An Antibody Fv on the Ecp2 Effector Domain of Pseudocercospora: A Case Study in Stepwise Change

The target is an Ecp2 effector protein domain from the fungus Pseudocercospora. The binder is an antibody Fv with a heavy chain (HC) and a light chain (LC), each numbered sequentially from its first residue. The structures and binding effects described here were computed, not measured in a laboratory.

Target sequence: MQLSITTLSAILAALASHPALVAANGCYSGGETWGQVADAGTIAAARETFCNNNAGDFAADQTKSSCANFDSGNSINWSVHINGVGTTLLSSDCVAALTIEINACEHGSEQDHGRFHYKADPNAGKCP

Starting design: VH: QVQLQQSGPGLVKPSGTLSLTCAVSGASIIGIYQLSWVRQSPGRGLEWIGGIYYGGRAYYSPSLKSRVTMSVDQPKNQFSLHLTSVTAADTAVYYCARGELQQEYWGQGTLVTVSS VL: DIQLTQSPSSLSVSVGDRVTITCRASQAISHNLAWYQQKPGKAPKLLLYAASTLQSGVPSRFSGSGSGTDFTLTISSLQPEDFATYYCQHYNFKYFFGGGTKVEIK

Folding the sequences together gives this model.
């Protein structure tokens, strides 16, 4: 019997089949904290820069990402990915989503916001 | 559809603790949303009390930070507010709310009166 | 910490009037400003976010403008259901509301 709770409980149709909705959270458990990378204002400016440079049109299944270095000697990896059919991402929506991923988790996080998957990852050391 | 239902006592004694709970239906409280509390008194309009995120990280109004805590009860799909050492100045209508950054969905409001 | 000063605190207007409400931030806040409408006995309703982006389901007679420190909410032609109190809000990791503007029937 392979009937899983996910299949039976319904999936609550789309919800049960969607990993991000089943996951309790997308917090990274290791790595640097936001405070070990920079102050909040500096991190917010970097988020703004990433979103301004990487919003706009996405092709199907496209990922846009970058890594930024900070005076601490540490870095942030940013990523936005769309699953499936391409569409346009507003810079303001990018900023809103990454603000959540920064604010929710001390070591950074990733999760879906609408059609897009976002990552905000503070790391030790400089970008490769 | 997403709905927020508040519960908790409407009368609290001075120096006591105000405790309110917000039950969410139509969506999980775990995910991309800030879960927040906002209050409103005649003298101060709307005042954001604090917000908590799915990772357990909470942010509080600077004026209330020393007296406020929030928590999430994932199994019950609920989140709660606790405000200690209350005075008459804490008499207000309290709202729970949810949204990615802004307060998109709101509870019905609970009038809490601080009186002996 | 950010302080938001709304003006006017109240105004008396007639149906069909153009209404302008301002919100001034104590320091630059980019576009991180929202507007809410609240009617007596009801929870607030989000109207606009990111200074000028209309929330889904909000009538197009509502518009917002501004960035930095000076922001404006405009109702192009006031309707009977628009008599309410309006609040601006700055949002980041901490949130601040303006003092509100009560729009009353003249």
């Amino acid at each position: 019997m392979q009937l899983s709770i996910t299949t039976l409980s319904a999936i609550l149709a789309a919800l049960a089949s969607h990993p991000a909705l089943v996951a309790a959270n997308g917090c990274y458990s290791g790595g640097e904290t936001w405070g070990q990378v920079a102050d909040a204002g500096t991190i917010a400016a970097a988020r703004e820069t990433f979103c301004n440079n990487n919003a706009g049109d996405f092709a199907a299944d496209q990922t846009k990402s970058s890594c930024a270095n900070f005076d601490s000697g540490n870095s942030i990896n940013w990523s936005v990915h769309i699953n499936g059919v391409g569409t346009t991402l507003l810079s303001s929506d990018c900023v809103a989503a990454l603000t959540i991923e920064i604010n929710a988790c001390e070591h950074g996080s990733e999760q879906d916001h609408g059609r897009f998957h976002y990552k905000a990852d503070p790391n030790a050391g400089k970008c490769p | 559809q997403v709905q927020l239902q508040q519960s908790g006592p409407g009368l609290v004694k001075p120096s006591g603790t105000l405790s309110l709970t917000c039950a969410v239906s139509g969506a999980s409280i775990i995910g991309i949303y800030q879960l927040s509390w906002v209050r409103q008194s005649p003298g101060r309009g709307l005042e954001w009390i604090g917000g908590i995120y799915y990772g357990g990280r909470a942010y509080y109004s600077p004026s209330l930070k020393s007296r406020v805590t929030m928590s999430v009860d994932q199994p019950k799909n609920q989140f709660s507010l606790h405000l200690t050492s209350v005075t008459a100045a804490d008499t207000a209508v309290y709202y729970c709310a949810r949204g990615e950054l802004q307060q998109e969905y709101w509870g019905q409001g609970t009038l809490v009166t601080v009186s002996s | 910490d950010i302080q938001l000063t709304q003006s006017p605190s109240s105004l008396s207007v007639s149906v069909g009037d153009r209404v302008t409400i301002t919100c001034r931030a104590s320091q630059a806040i980019s576009h991180n400003l929202a507007w809410y409408q609240q009617k007596p006995g009801k929870a607030p309703k989000l109207l606009l976010y990111a200074a000028s982006t209309l929330q889904s389901g909000v009538p197009s007679r509502f518009s917002g403008s501004g960035s930095g420190t000076d922001f404006t909410l405009t109702i192009s032609s006031l309707q009977p259901e628009d008599f309410a109190t309006y609040y601006c809000q700055h949002y980041n990791f901490k949130y601040f509301f303006g003092g509100g503007t009560k729009v009353e029937i003249k």

In the starting model, the heavy chain supplied most of the contacts. HC L101 lay against target A96, T99 and I100, and HC Y53 covered I100, N103 and A104. HC Y54 hydrogen-bonded to E101 and S109, while HC R57 and HC Y59 bonded to the target backbone at I102 and N103. HC I32 rested on Q111 and H113. In each step below, changes were tried on the best design so far, called the parent.

1. The first step combined HC I32→L, at a residue touching target Q111 and H113, with HC L101→F, at the residue against A96, T99 and I100. In simulations of the complex with the target, the double variant was predicted to bind less favorably than the parent, which was kept. The new side chains could not be placed reliably. Phenylalanine is bulkier than leucine and may have fitted poorly, though the pairing leaves each change's share unknown.

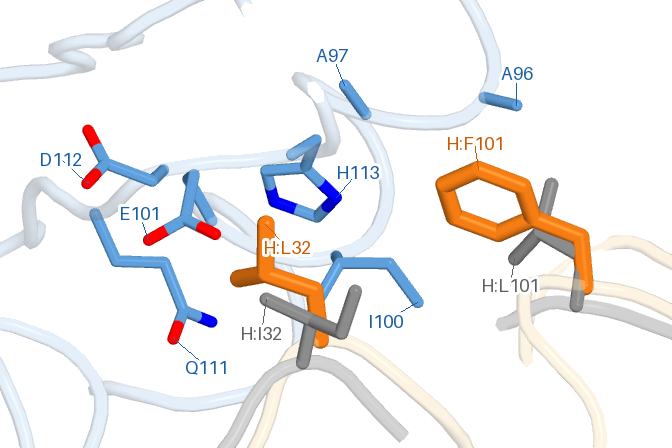
Close-up of HC I32→L and HC L101→F near target A96, I100, Q111 and H113, with old side chains gray, new ones orange and target residues blue. Each close-up shows one of several predicted models, with close polar atoms joined by dashes; a bond that most other predictions lack is treated as absent in the text.

2. HC L101→F returned, now with LC S52→K. The leucine made the same contacts with A96, T99 and I100; LC S52 had no lasting contact with the target. The predicted effect of the pair on binding was negative, and the parent stayed. No dependable model showed where either new residue settled. The added bulk at HC 101 is again a plausible cause, but the lysine cannot be excluded.

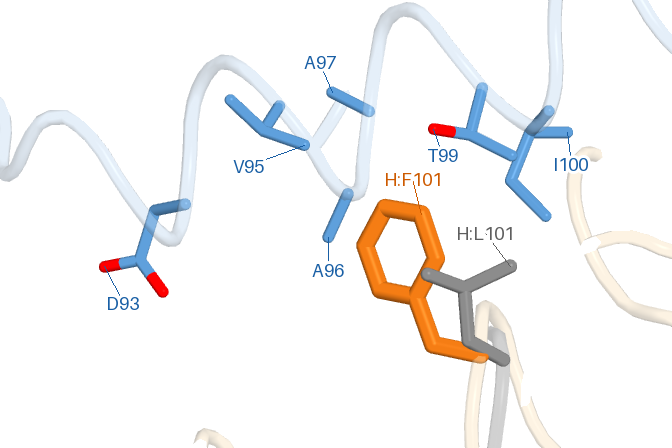
Close-up of HC L101→F near target A96, T99 and I100, with the variant laid onto the parent's pose.

3. HC Y53→L was joined to HC L101→S. The tyrosine had covered target I100, N103 and A104, and the leucine A96, T99 and I100. With both changes in place, predicted binding fell, and neither was carried forward. The model gave no firm new contacts. One change removed an aromatic ring and the other a greasy side chain, so the likeliest reason is lost contact area.

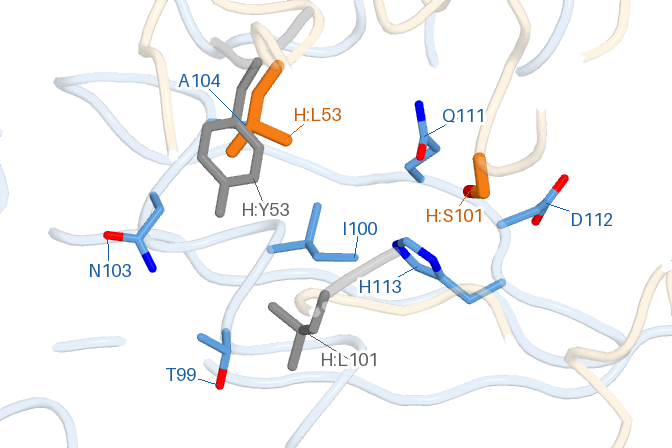
Close-up of HC Y53→L and HC L101→S near target T99, I100, N103 and A104.

4. HC Y54→S was paired with LC F93→L. HC Y54 had hydrogen-bonded to target E101 and S109 and lain against A104, C105 and Q111; LC F93 had only grazed A40 and N103. There was reason to expect weaker binding from the pair, by computation, and the parent was unchanged. The variant's contacts remained unresolved. Serine is too small to cover what a tyrosine covers, which may account for much of the loss.

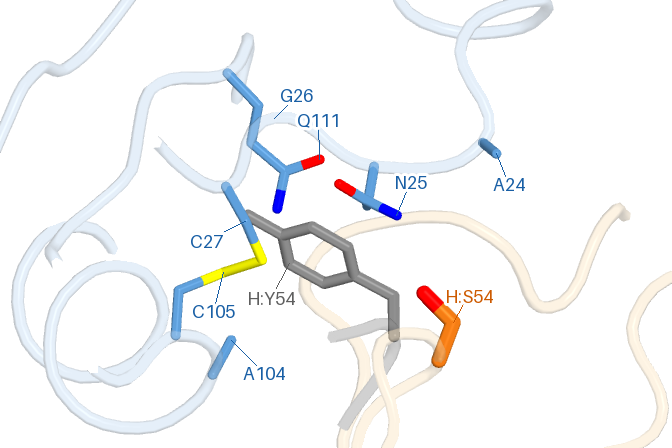
Close-up of HC Y54→S near target G26, A104, C105 and Q111, with the variant laid onto the parent's pose.

5. HC L101→K was tried with LC F93→L. The parent's HC L101 met A96, T99 and I100, and its LC F93 lightly touched A40 and N103. Binding to the target was what the computation assessed, and this variant was predicted to bind far less strongly than the parent, which stood. Its side chains had no trustworthy placement. A charged lysine suits a largely greasy patch badly, a probable but unisolated cause.

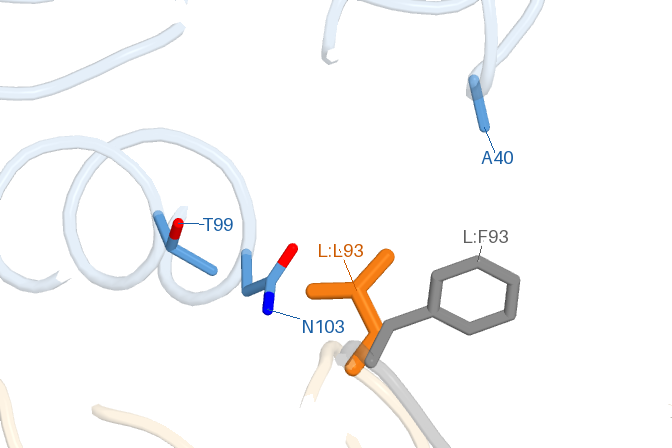
Close-up of LC F93→L near target A40, T99 and N103, with the variant laid onto the parent's pose.

6. HC Y53→E came with HC G55→A. The tyrosine lay over target I100, N103 and A104, while the glycine made slight contact with C27, A104 and C105. In simulations of the complex, the variant was predicted to bind far less favorably than the parent, and both changes were dropped. Their new surroundings were too uncertain to describe. Glutamate replaced an aromatic ring with a negative charge, a likely handicap beside I100 and A104.

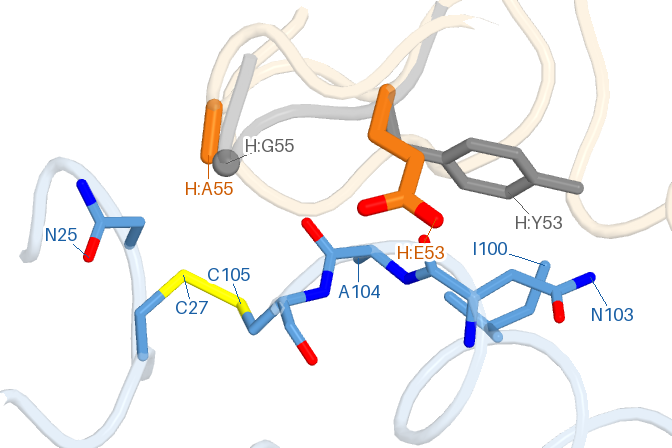
Close-up of HC Y53→E and HC G55→A near target C27, I100, N103 and A104, with the variant laid onto the parent's pose.

7. HC I32→N and HC L101→T were made together. The isoleucine had rested on target Q111 and H113, and the leucine on A96, T99 and I100. The predicted effect on binding was negative, so the parent remained. No clear picture of the new contacts emerged. Both replacements are more polar than the originals, and a loss of greasy contact is the simplest inference.

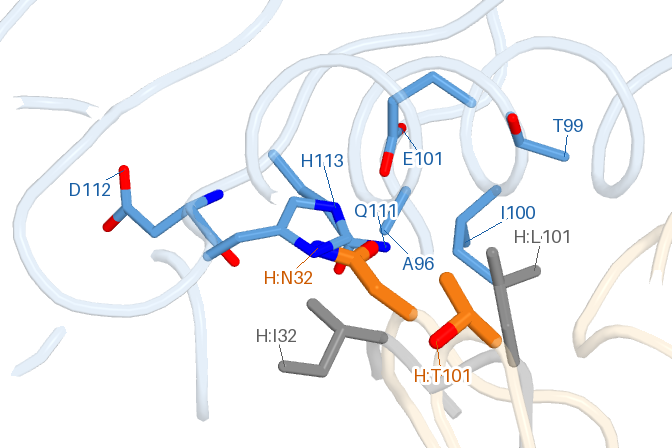
Close-up of HC I32→N and HC L101→T near target A96, I100, Q111 and H113, with the variant laid onto the parent's pose.

8. HC I32→Y was combined with HC R57→Q. HC I32 touched Q111 and H113; the side chain of HC R57 hydrogen-bonded to the backbone of I102 and lay against A104 and C105. With these changes, predicted binding fell, and the parent was retained. The replacements' contacts could not be settled. Glutamine is shorter than arginine and uncharged, so it may have held this site less well, although the tyrosine could also be responsible.

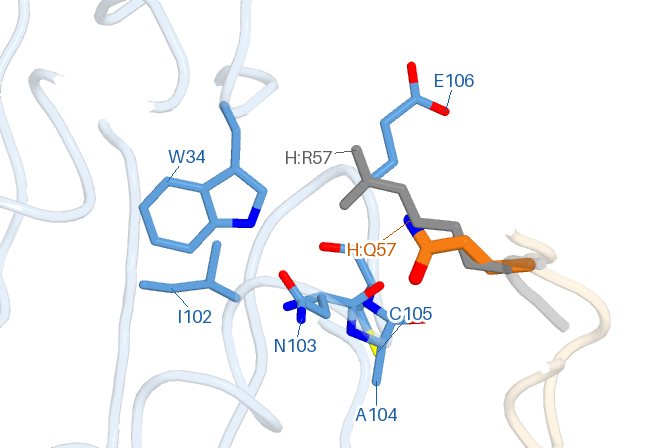
Close-up of HC R57→Q near target I102, A104, C105 and E106, with the variant laid onto the parent's pose.

9. HC Q34→Y was introduced with LC H31→K. Neither original residue had a lasting contact with the target. There was reason to expect much stronger binding, by computation, and both changes were carried forward in a new parent. Neither new residue gained a steady contact either. The modelled pose shifted, and HC Y53 gave up I100 while keeping N103 and A104. These contacts do not explain the gain.

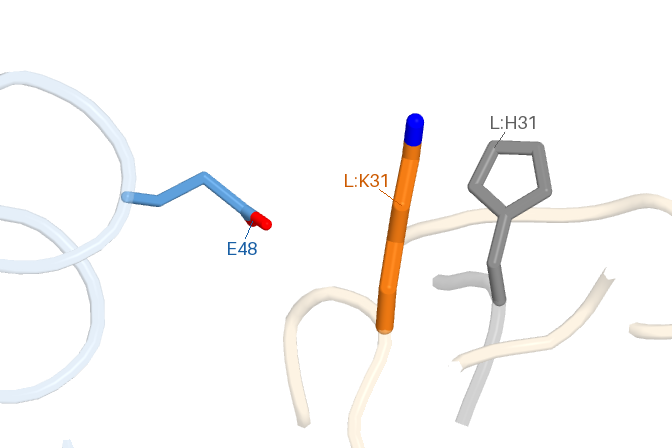
Close-up of LC H31→K near target E48.

10. HC Y59→K was paired with LC N92→D. The side chain of HC Y59 had hydrogen-bonded to the backbone of target N103, and the backbone of LC N92 had bonded to N103 as well. In the computed assessment of binding to the target, the variant was predicted to bind more strongly than the parent and replaced it. HC K59 now only brushed N103, whereas LC D92 formed a salt bridge with R47. That pairing of opposite charges probably helped, though the changes were not tested apart.

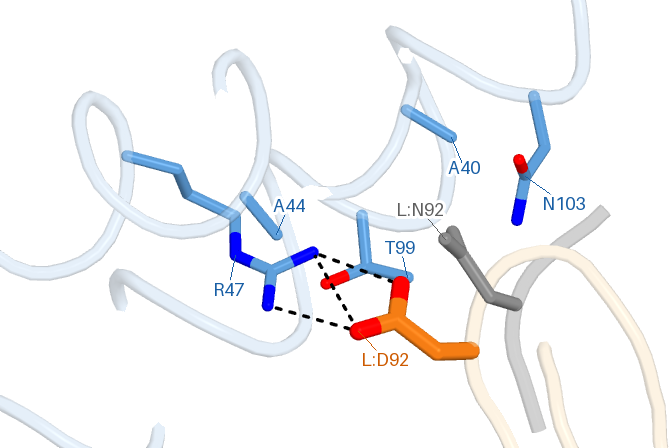
Close-up of LC N92→D near target A40, R47, T99 and N103.

11. HC A58→T and HC E104→D were tried next, both at positions without steady target contact. In simulations of the complex, the variant was predicted to bind more favorably than the parent, and both changes were kept. The new residues still made no steady contact themselves. Elsewhere, LC N32 gained a hydrogen bond to target T99, and the backbone of LC F93 gained one to N103. These may contribute, but how the changes brought them about is unclear.

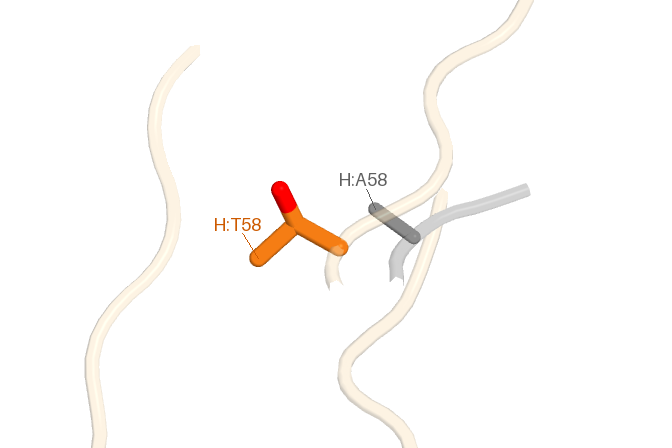
Close-up of HC A58→T, with no target residue close enough to be drawn.

12. HC Y53→T was combined with HC E100→V. In the current parent HC Y53 lay against N103 and A104, and HC E100 lightly touched I100. The predicted effect on binding was strongly negative, and the parent was kept. The variant's contacts could not be modelled with confidence. Threonine lacks the tyrosine's ring and much of its surface, a likely weakness at this position.

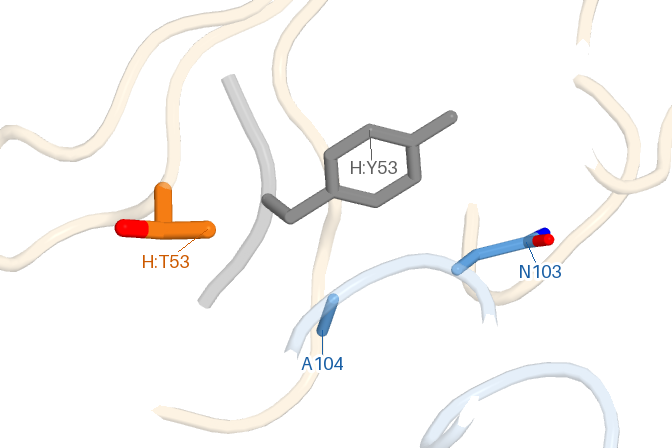
Close-up of HC Y53→T near target N103 and A104, with the variant laid onto the parent's pose.

13. HC L101→D was joined to LC N32→H. The leucine covered target A96, T99 and I100, and LC N32 hydrogen-bonded to T99. With both in place, predicted binding fell, and the parent remained. The pose moved: HC D101 kept only T99, and LC H32 turned to E48 and V95. HC Y33 gained I100, D112 and H113, but HC I32 lost Q111 and H113, and LC F93 lost its backbone bond to N103. An acid in a greasy patch is a probable part of the cost.

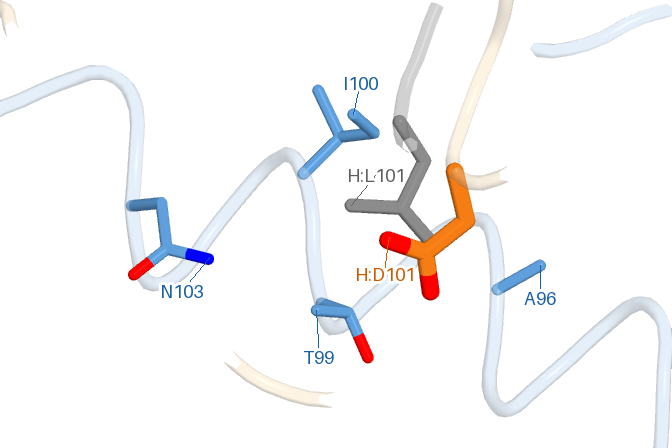
Close-up of HC L101→D near target A96, T99, I100 and N103.

14. HC Y53→P was tried with LC F93→L. HC Y53 covered N103 and A104. LC F93 by now lay against A40, I43 and I102, with its backbone bonded to N103. There was reason to expect far weaker binding, by computation, and neither change was adopted. No reliable new contacts could be assigned. Both changes removed an aromatic ring, so lost ring contact is a fair inference for the pair.

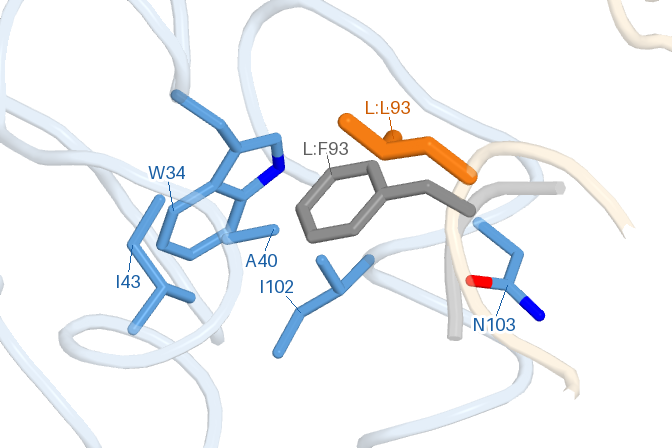
Close-up of LC F93→L near target A40, I43, I102 and N103, with the variant laid onto the parent's pose.

The best design overall was therefore the parent established in step 11. It carries HC Q34→Y, A58→T, Y59→K and E104→D, with LC H31→K and N92→D, and its predicted binding is far stronger than the starting design's.

Final design: VH: QVQLQQSGPGLVKPSGTLSLTCAVSGASIIGIYYLSWVRQSPGRGLEWIGGIYYGGRTKYSPSLKSRVTMSVDQPKNQFSLHLTSVTAADTAVYYCARGELQQDYWGQGTLVTVSS VL: DIQLTQSPSSLSVSVGDRVTITCRASQAISKNLAWYQQKPGKAPKLLLYAASTLQSGVPSRFSGSGSGTDFTLTISSLQPEDFATYYCQHYDFKYFFGGGTKVEIK

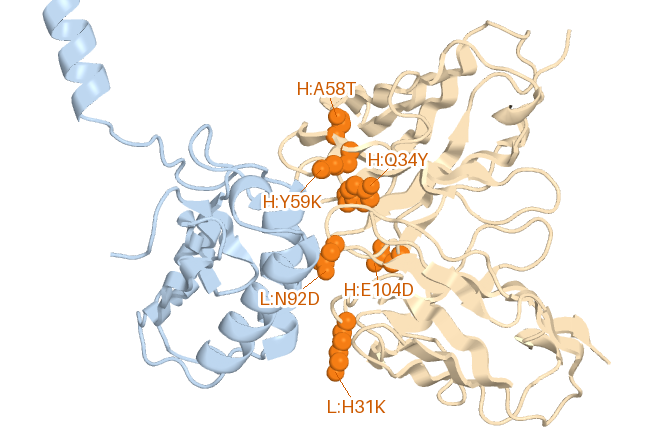
The whole final complex, with the target pale blue, the binder pale orange and the side chains that differ from the start shown as orange spheres.

What this target wants from a binder, as far as the predictions show, is a greasy, aromatic core with a few well-placed polar partners. At HC 101 they favor leucine against A96, T99 and I100; phenylalanine, serine, threonine, lysine and aspartate all appeared in weaker variants, always beside another change. At HC 53 they favor tyrosine over N103 and A104, with leucine, glutamate, threonine and proline faring worse under the same caveat. HC I32, HC Y54, HC R57 and LC F93 also look worth keeping, on thinner evidence. Near R47, an acid such as LC D92 is favored, though it was tested only alongside HC Y59→K. HC Y59 seems replaceable, since its hydrogen bond was lost in that same step, which improved predicted binding. Charge or lost bulk in the greasy patch is best avoided. Finally, positions without direct contact deserve attention, because the largest predicted gain came from two of them, for reasons the contacts do not reveal.